# Substitutions in a nanobody against an NlpC/P60 domain-containing protein

Target, an NlpC/P60 domain-containing protein from Sphingomonadales: MSGDRIAAAAADLIGARFKLNGRDPQTGLDCVGVVLAALAVTGRTAPPLPPYSMRRTQLTPFDRLATGQGLRAVDGRSEAGDVLVFRTGPAQWHAAIALPCGQIVHAHAALRRVVGSPVPPDWTIVRHWRL

Starting nanobody, numbered sequentially along the chain: QVQLVESGGGSVQAGGSLRLSCAASGTTSSIKFMGWFRQAPGKEREGVAALWVKFNKTYYADSVKGRFTVSLDNAKNTVYLQMNSLKPEDTALYYCAALLRFEASPSIFGGYQYWGQGTQVTVSA

All structures and binding effects here are model predictions, and experiments might show otherwise.

## Variant 1: arginine in place of Trp52, glutamate in place of Gly110

In the starting nanobody, the initial reference, Trp52 rests against target Ala7, Ala8 and Pro100, while Gly110 forms a backbone hydrogen bond to target Arg5. The variant ranks worse. It has no reliable pose, but charged arginine plausibly suits that nonpolar patch poorly.

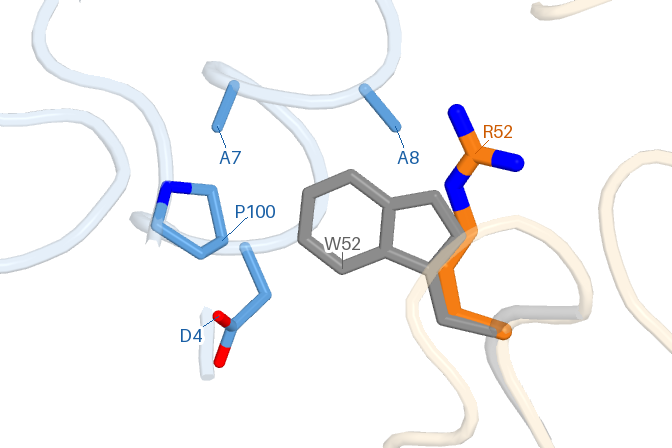
Arginine (orange) in place of Trp52 (gray), overlaid on the reference pose with target Asp4, Ala7, Ala8 and Pro100 (blue). Throughout, dashed lines are the polar contacts of just the one model drawn; the description keeps to bonds found in a majority of the models.

## Variant 2: histidine in place of Lys32, methionine in place of Trp52, aspartate in place of Ile108

Lys32 forms a salt bridge with target Asp12, Trp52 covers the nonpolar patch, and Ile108 contacts target Met1 and Arg5. Predicted binding is reduced. The new contacts are uncertain, though mostly neutral histidine would probably weaken the charge pairing.

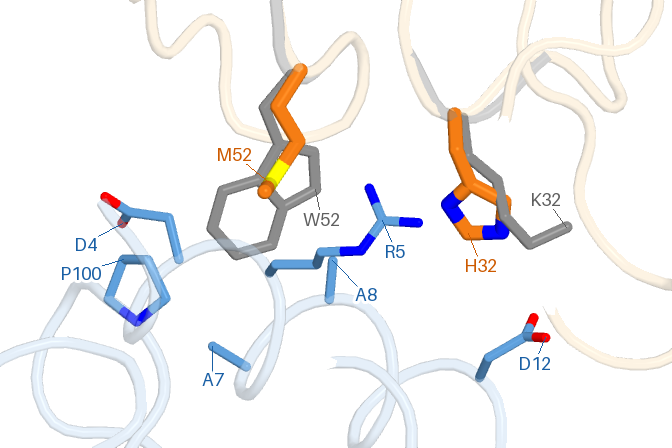
The Met52 and His32 substitutions, overlaid near target Ala8, Asp12 and Pro100.

## Variant 3: leucine in place of Phe102, tryptophan in place of Ala104 and Phe109

Phe102 lies against target Ala8, Ala9 and Asp12; Ala104 grazes target Ala40, Val41 and Gly43; Phe109 has no stable contact. This variant ranks far better and becomes the reference.

Trp104 packs against target Ser2, Arg5, Ile6, Val41, Thr42 and Leu131. Leu102 retains the alanine contacts, and Trp109 only brushes target Arg5. Ile108 gains a backbone hydrogen bond to that arginine, while Ser105 and Ser107 lose their backbone bonds and Lys32 stops packing against target Asp12. Burying a large ring among partly hydrophobic residues probably outweighs these losses, although no substitution is tested alone.

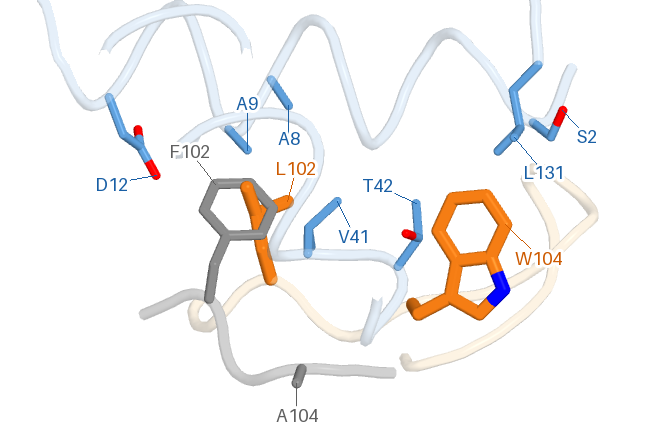
The Leu102 and Trp104 substitutions, with target Ala8, Ala9, Val41, Thr42 and Leu131.

## Variant 4: arginine in place of Trp104, asparagine in place of Gly111

Trp104 occupies the site around target Ile6, Val41 and Leu131, and Gly111 grazes target Arg5. The pair is predicted to impair binding greatly. Arg104 merely skims target Ala40, Val41 and Gly43, and Asn111 makes no lasting contact, suggesting lost hydrophobic packing as the cause.

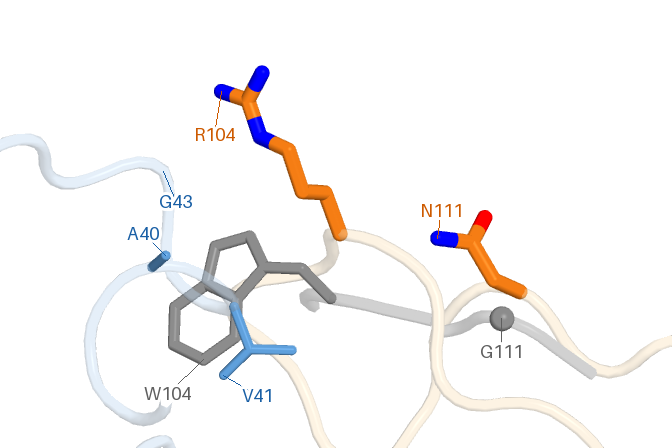
The Arg104 and Asn111 substitutions, with the reference overlaid, near target Ala40, Val41 and Gly43.

## Variant 5: lysine in place of Tyr59, tyrosine in place of Trp104, glutamate in place of Gly110

Tyr59 contacts target Met1 and hydrogen-bonds to target Asp4, Trp104 fills its site, and Gly110 bonds to target Arg5. The result ranks far worse. With no dependable pose and all these contacts at stake, whether tyrosine alone could replace tryptophan is unresolved.

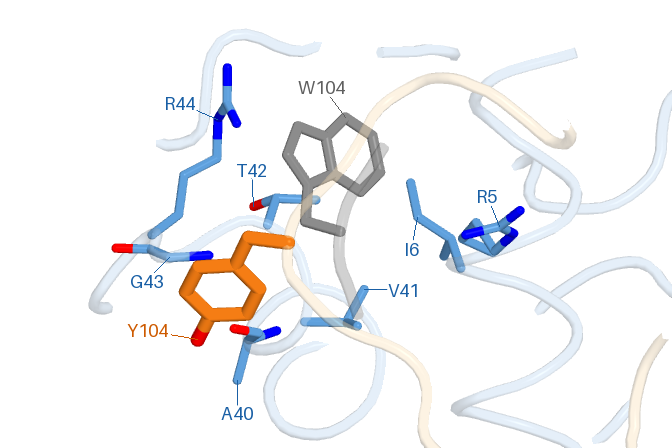
Tyrosine in place of Trp104, overlaid near target Ile6, Val41 and Thr42.

## Variant 6: histidine in place of Phe33, methionine in place of Gly111

Phe33 sits against target Ala8, while Gly111 lightly touches target Arg5. Predicted binding falls sharply. The pose is uncertain; a more polar ring may suit alanine less well, or methionine may restrict the CDR3 loop.

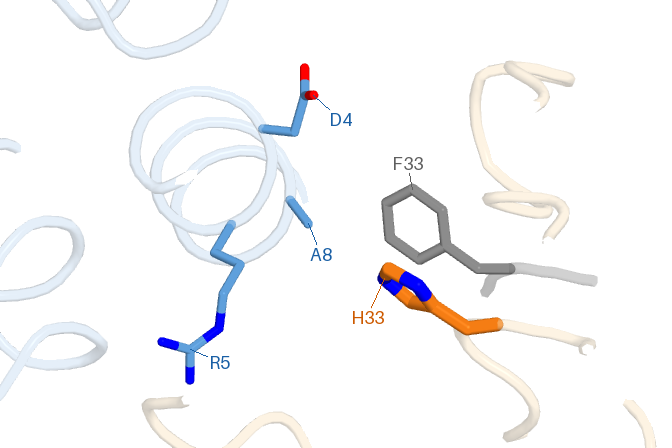
Histidine in place of Phe33, with target Asp4, Arg5 and Ala8.

## Variant 7: tyrosine in place of Trp52, isoleucine in place of Lys54

Trp52 spans target Ala7, Ala8 and Pro100, and Lys54 leans on target Ala11. Together the substitutions are predicted to be very harmful. No clear pose emerges, but tyrosine's smaller ring may cover the patch less completely.

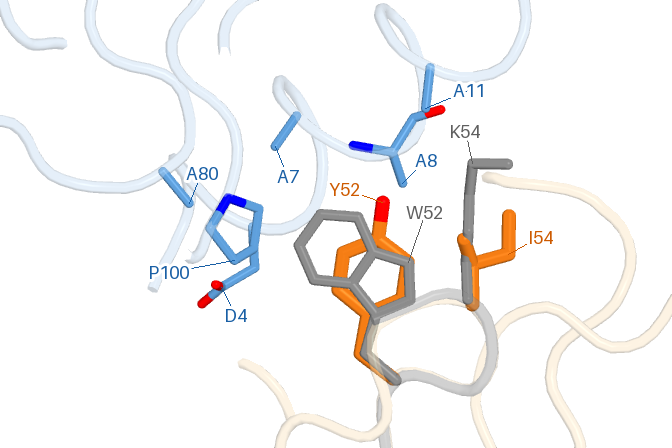
The Tyr52 and Ile54 substitutions, with target Ala7, Ala8, Ala11 and Pro100.

## Variant 8: alanine in place of Thr58, arginine in place of Glu103, valine in place of Trp104

Thr58 has no persistent contact, Glu103 makes a backbone hydrogen bond to target Arg5, and Trp104 reaches target Ile6 and Leu131. The variant ranks far worse. Ala58 stays uninvolved and Arg103 keeps the bond, but Val104 only grazes target Ala40, Val41 and Gly43. Valine is probably too short for the site.

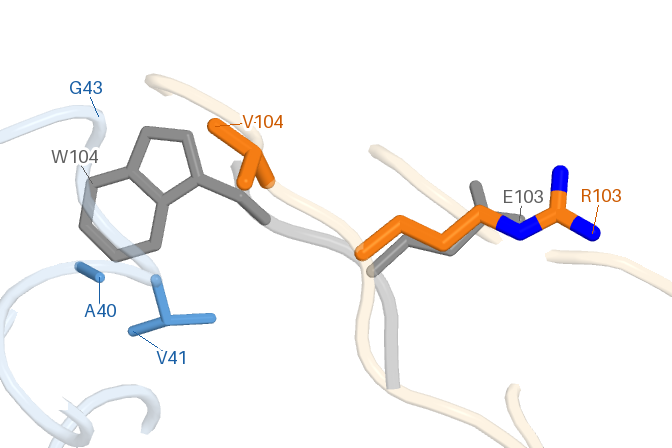
The Val104 and Arg103 substitutions, with the reference overlaid, near target Ala40, Val41 and Gly43.

## Variant 9: histidine in place of Tyr59, tyrosine in place of Ser105, serine in place of Pro106

Tyr59 hydrogen-bonds to target Asp4, while Ser105 and Pro106 brush the target's N-terminal residues. Predicted binding is greatly reduced. The binder cannot be placed reliably; a lost hydrogen bond, crowding or a looser loop could each contribute.

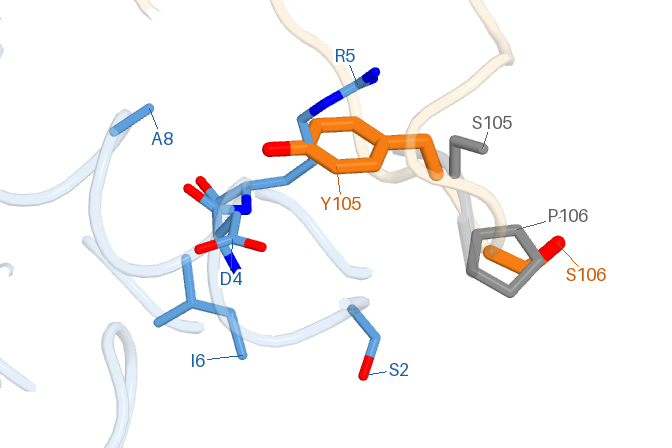
The Tyr105 and Ser106 substitutions, overlaid near target Ser2, Asp4 and Arg5.

## Variant 10: threonine in place of Trp104, glycine in place of Ser105, serine in place of Gly110

Trp104 fills its site, Ser105 grazes target Ser2 and Arg5, and Gly110 bonds to that arginine. This combination ranks far worse. Target Arg5 now has backbone hydrogen bonds with Leu102, Gly105, Ser107 and Ser110, loses those with Glu103 and Ile108, and scarcely meets Thr104. The rearranged bonds apparently cannot replace the ring's packing.

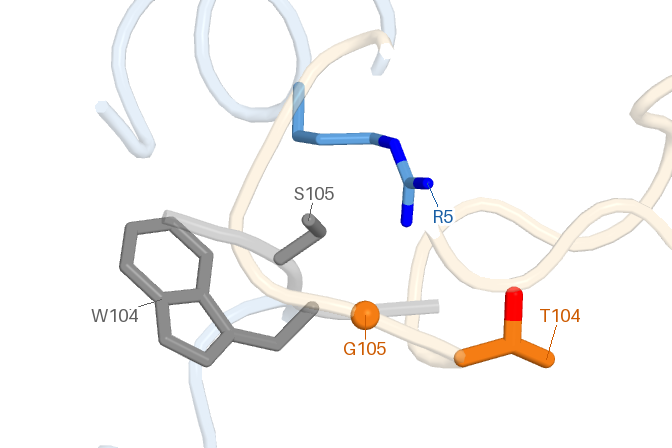
The Thr104 and Gly105 substitutions, with the reference overlaid, near target Arg5.

## Variant 11: methionine in place of Leu102, alanine in place of Trp104, aspartate in place of Pro106

Leu102 contacts target Ala8 and Ala9, Trp104 occupies its site, and Pro106 skims target Met1 and Ser2. The set is predicted to impair binding severely. Met102 meets target Arg5 and Ala8, Asp106 disengages, and Ala104 makes only glancing contact. Ser105 and Ser107 regain their backbone bonds, seemingly too little to offset the vacated site.

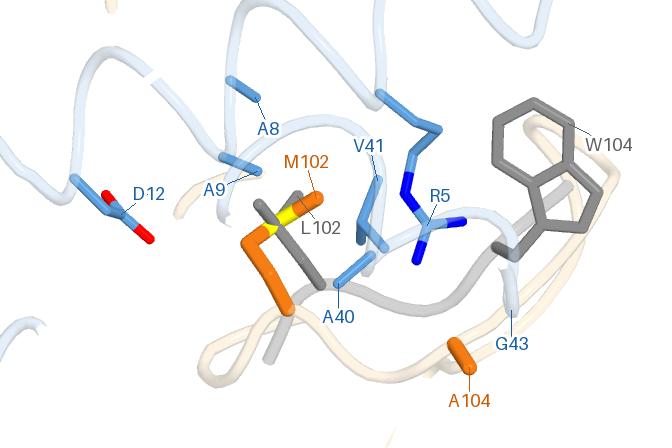
The Met102 and Ala104 substitutions, with target Arg5, Ala8, Ala40 and Val41.

## Variant 12: arginine in place of Phe33, threonine in place of Ser105

Phe33 covers target Ala8, and Ser105 brushes target Ser2 and Arg5. The design ranks far worse. Its pose is unreliable, but arginine may be unwelcome between nonpolar Ala8 and positive Arg5 of the target.

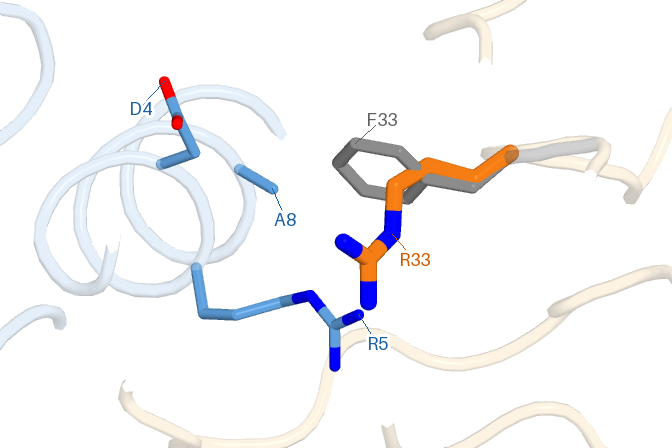
Arginine in place of Phe33, overlaid near target Asp4, Arg5 and Ala8.

## Variant 13: aspartate in place of Trp52, asparagine in place of Phe55, alanine in place of Trp104

Trp52 and Phe55 together cover target Ala7, Ala8, Leu99 and Pro100, while Trp104 lies against target Val41 and its surroundings. Predicted binding drops steeply. No credible pose remains, plausibly because so much aromatic surface is removed.

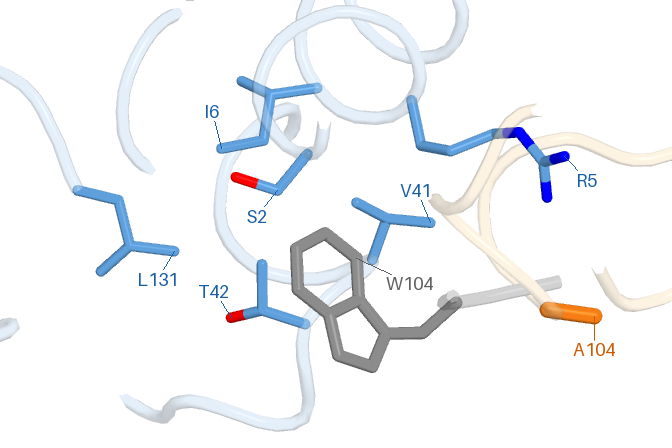
Alanine in place of Trp104, overlaid near target Ile6, Val41 and Leu131.

## Variant 14: serine in place of Lys54, phenylalanine in place of Tyr59

Lys54 touches target Ala11, and Tyr59 contacts target Met1 and hydrogen-bonds to target Asp4. These substitutions are predicted to be highly harmful. The new contacts are unresolved, but phenylalanine's missing hydroxyl or serine's shorter reach could be responsible.

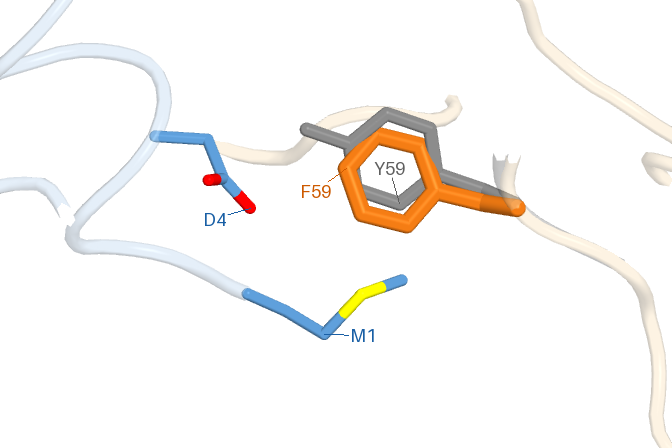
Phenylalanine in place of Tyr59, overlaid near target Met1 and Asp4.

## Variant 15: proline in place of Val53, lysine in place of Arg101

Neither original residue contacts the target consistently. Predicted binding is improved, and this variant becomes the reference. Pro53 and Lys101 also lack stable contacts, so direct interactions do not explain the gain; altered loop shape is one possibility.

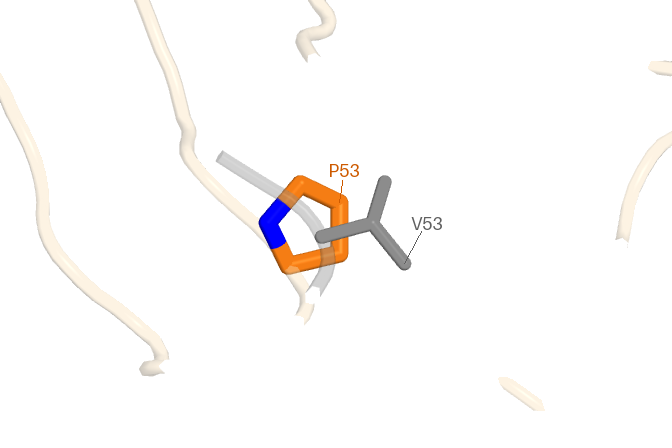
Proline in place of Val53, with no target residue near enough to draw.

## Variant 16: isoleucine in place of Leu99, threonine in place of Ser107, tyrosine in place of Ile108

The binder's Leu99 and Ser107 graze target Arg5, to which Ile108 makes a backbone hydrogen bond. The variant ranks far worse. Its pose is uncertain; added branching or bulk might distort the loop around that arginine.

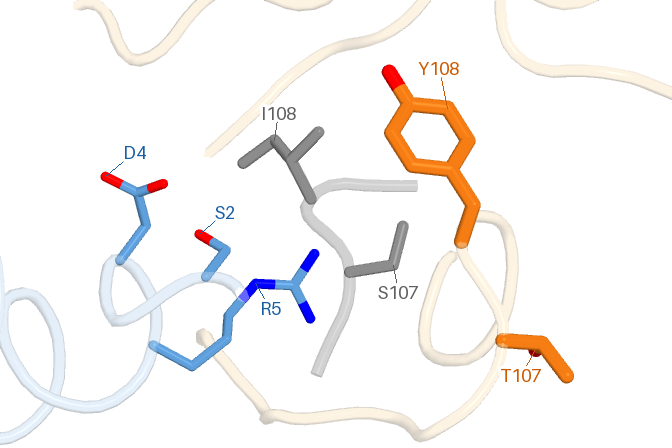
The Tyr108 and Thr107 substitutions, overlaid near target Ser2, Asp4 and Arg5.

## Variant 17: leucine in place of Trp104, aspartate in place of Ser107

Trp104 contacts target Arg5, Ile6, Val41, Thr42 and Leu131, while Ser107 brushes target Ser2 and Arg5. Predicted binding is reduced. Leu104 packs against target Thr42 and forms a backbone hydrogen bond with target Val41; Asp107 hardly touches the target. Phe33 gains contact with target Asp4, but Leu102 loses target Val41 and Glu103 loses its bond. Leucine probably replaces only part of the ring's packing.

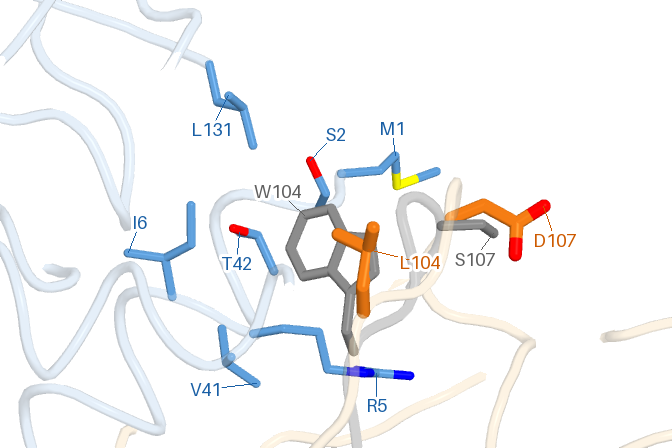
The Leu104 and Asp107 substitutions, with target Arg5, Val41, Thr42 and Leu131.

## The resulting design

Variant 15 ranks best overall and far better than the start, carrying Pro53, Lys101, Leu102, Trp104 and Trp109 with a confidently predicted interface.

Final sequence: QVQLVESGGGSVQAGGSLRLSCAASGTTSSIKFMGWFRQAPGKEREGVAALWPKFNKTYYADSVKGRFTVSLDNAKNTVYLQMNSLKPEDTALYYCAALLKLEWSPSIWGGYQYWGQGTQVTVSA

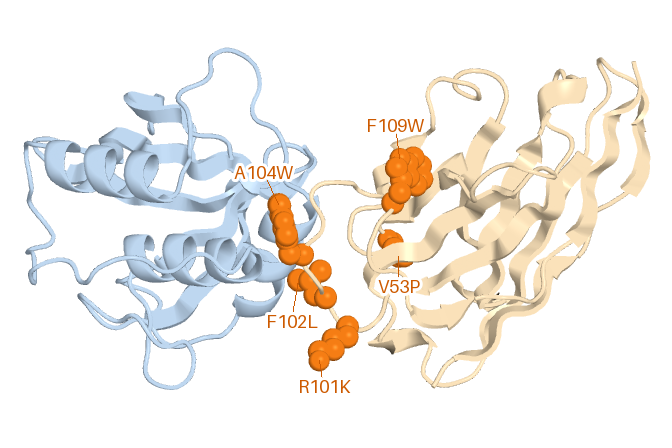
The final complex, with the target pale blue, the binder pale orange and substituted side chains as orange spheres.

The predictions favor tryptophan at binder position 104, reaching target Ile6, Val41, Thr42 and Leu131, with nonpolar Leu102 alongside. They also favor aromatic Phe33, Trp52 and Phe55 over the target surface around Ala8 and Pro100. Polar contacts complete the interface: Lys32 pairs with target Asp12, Lys57 and Tyr59 engage target Asp4, and the backbone at 103, 108 and 110 holds target Arg5. Pro106 meets target Met1 and Ser2.

The predictions disfavor smaller or charged residues at 52 and 104, polar residues at 33, and replacement of Tyr59, Ile108 or Gly110. Because every variant combines substitutions, these preferences are inferences, best supported at position 104.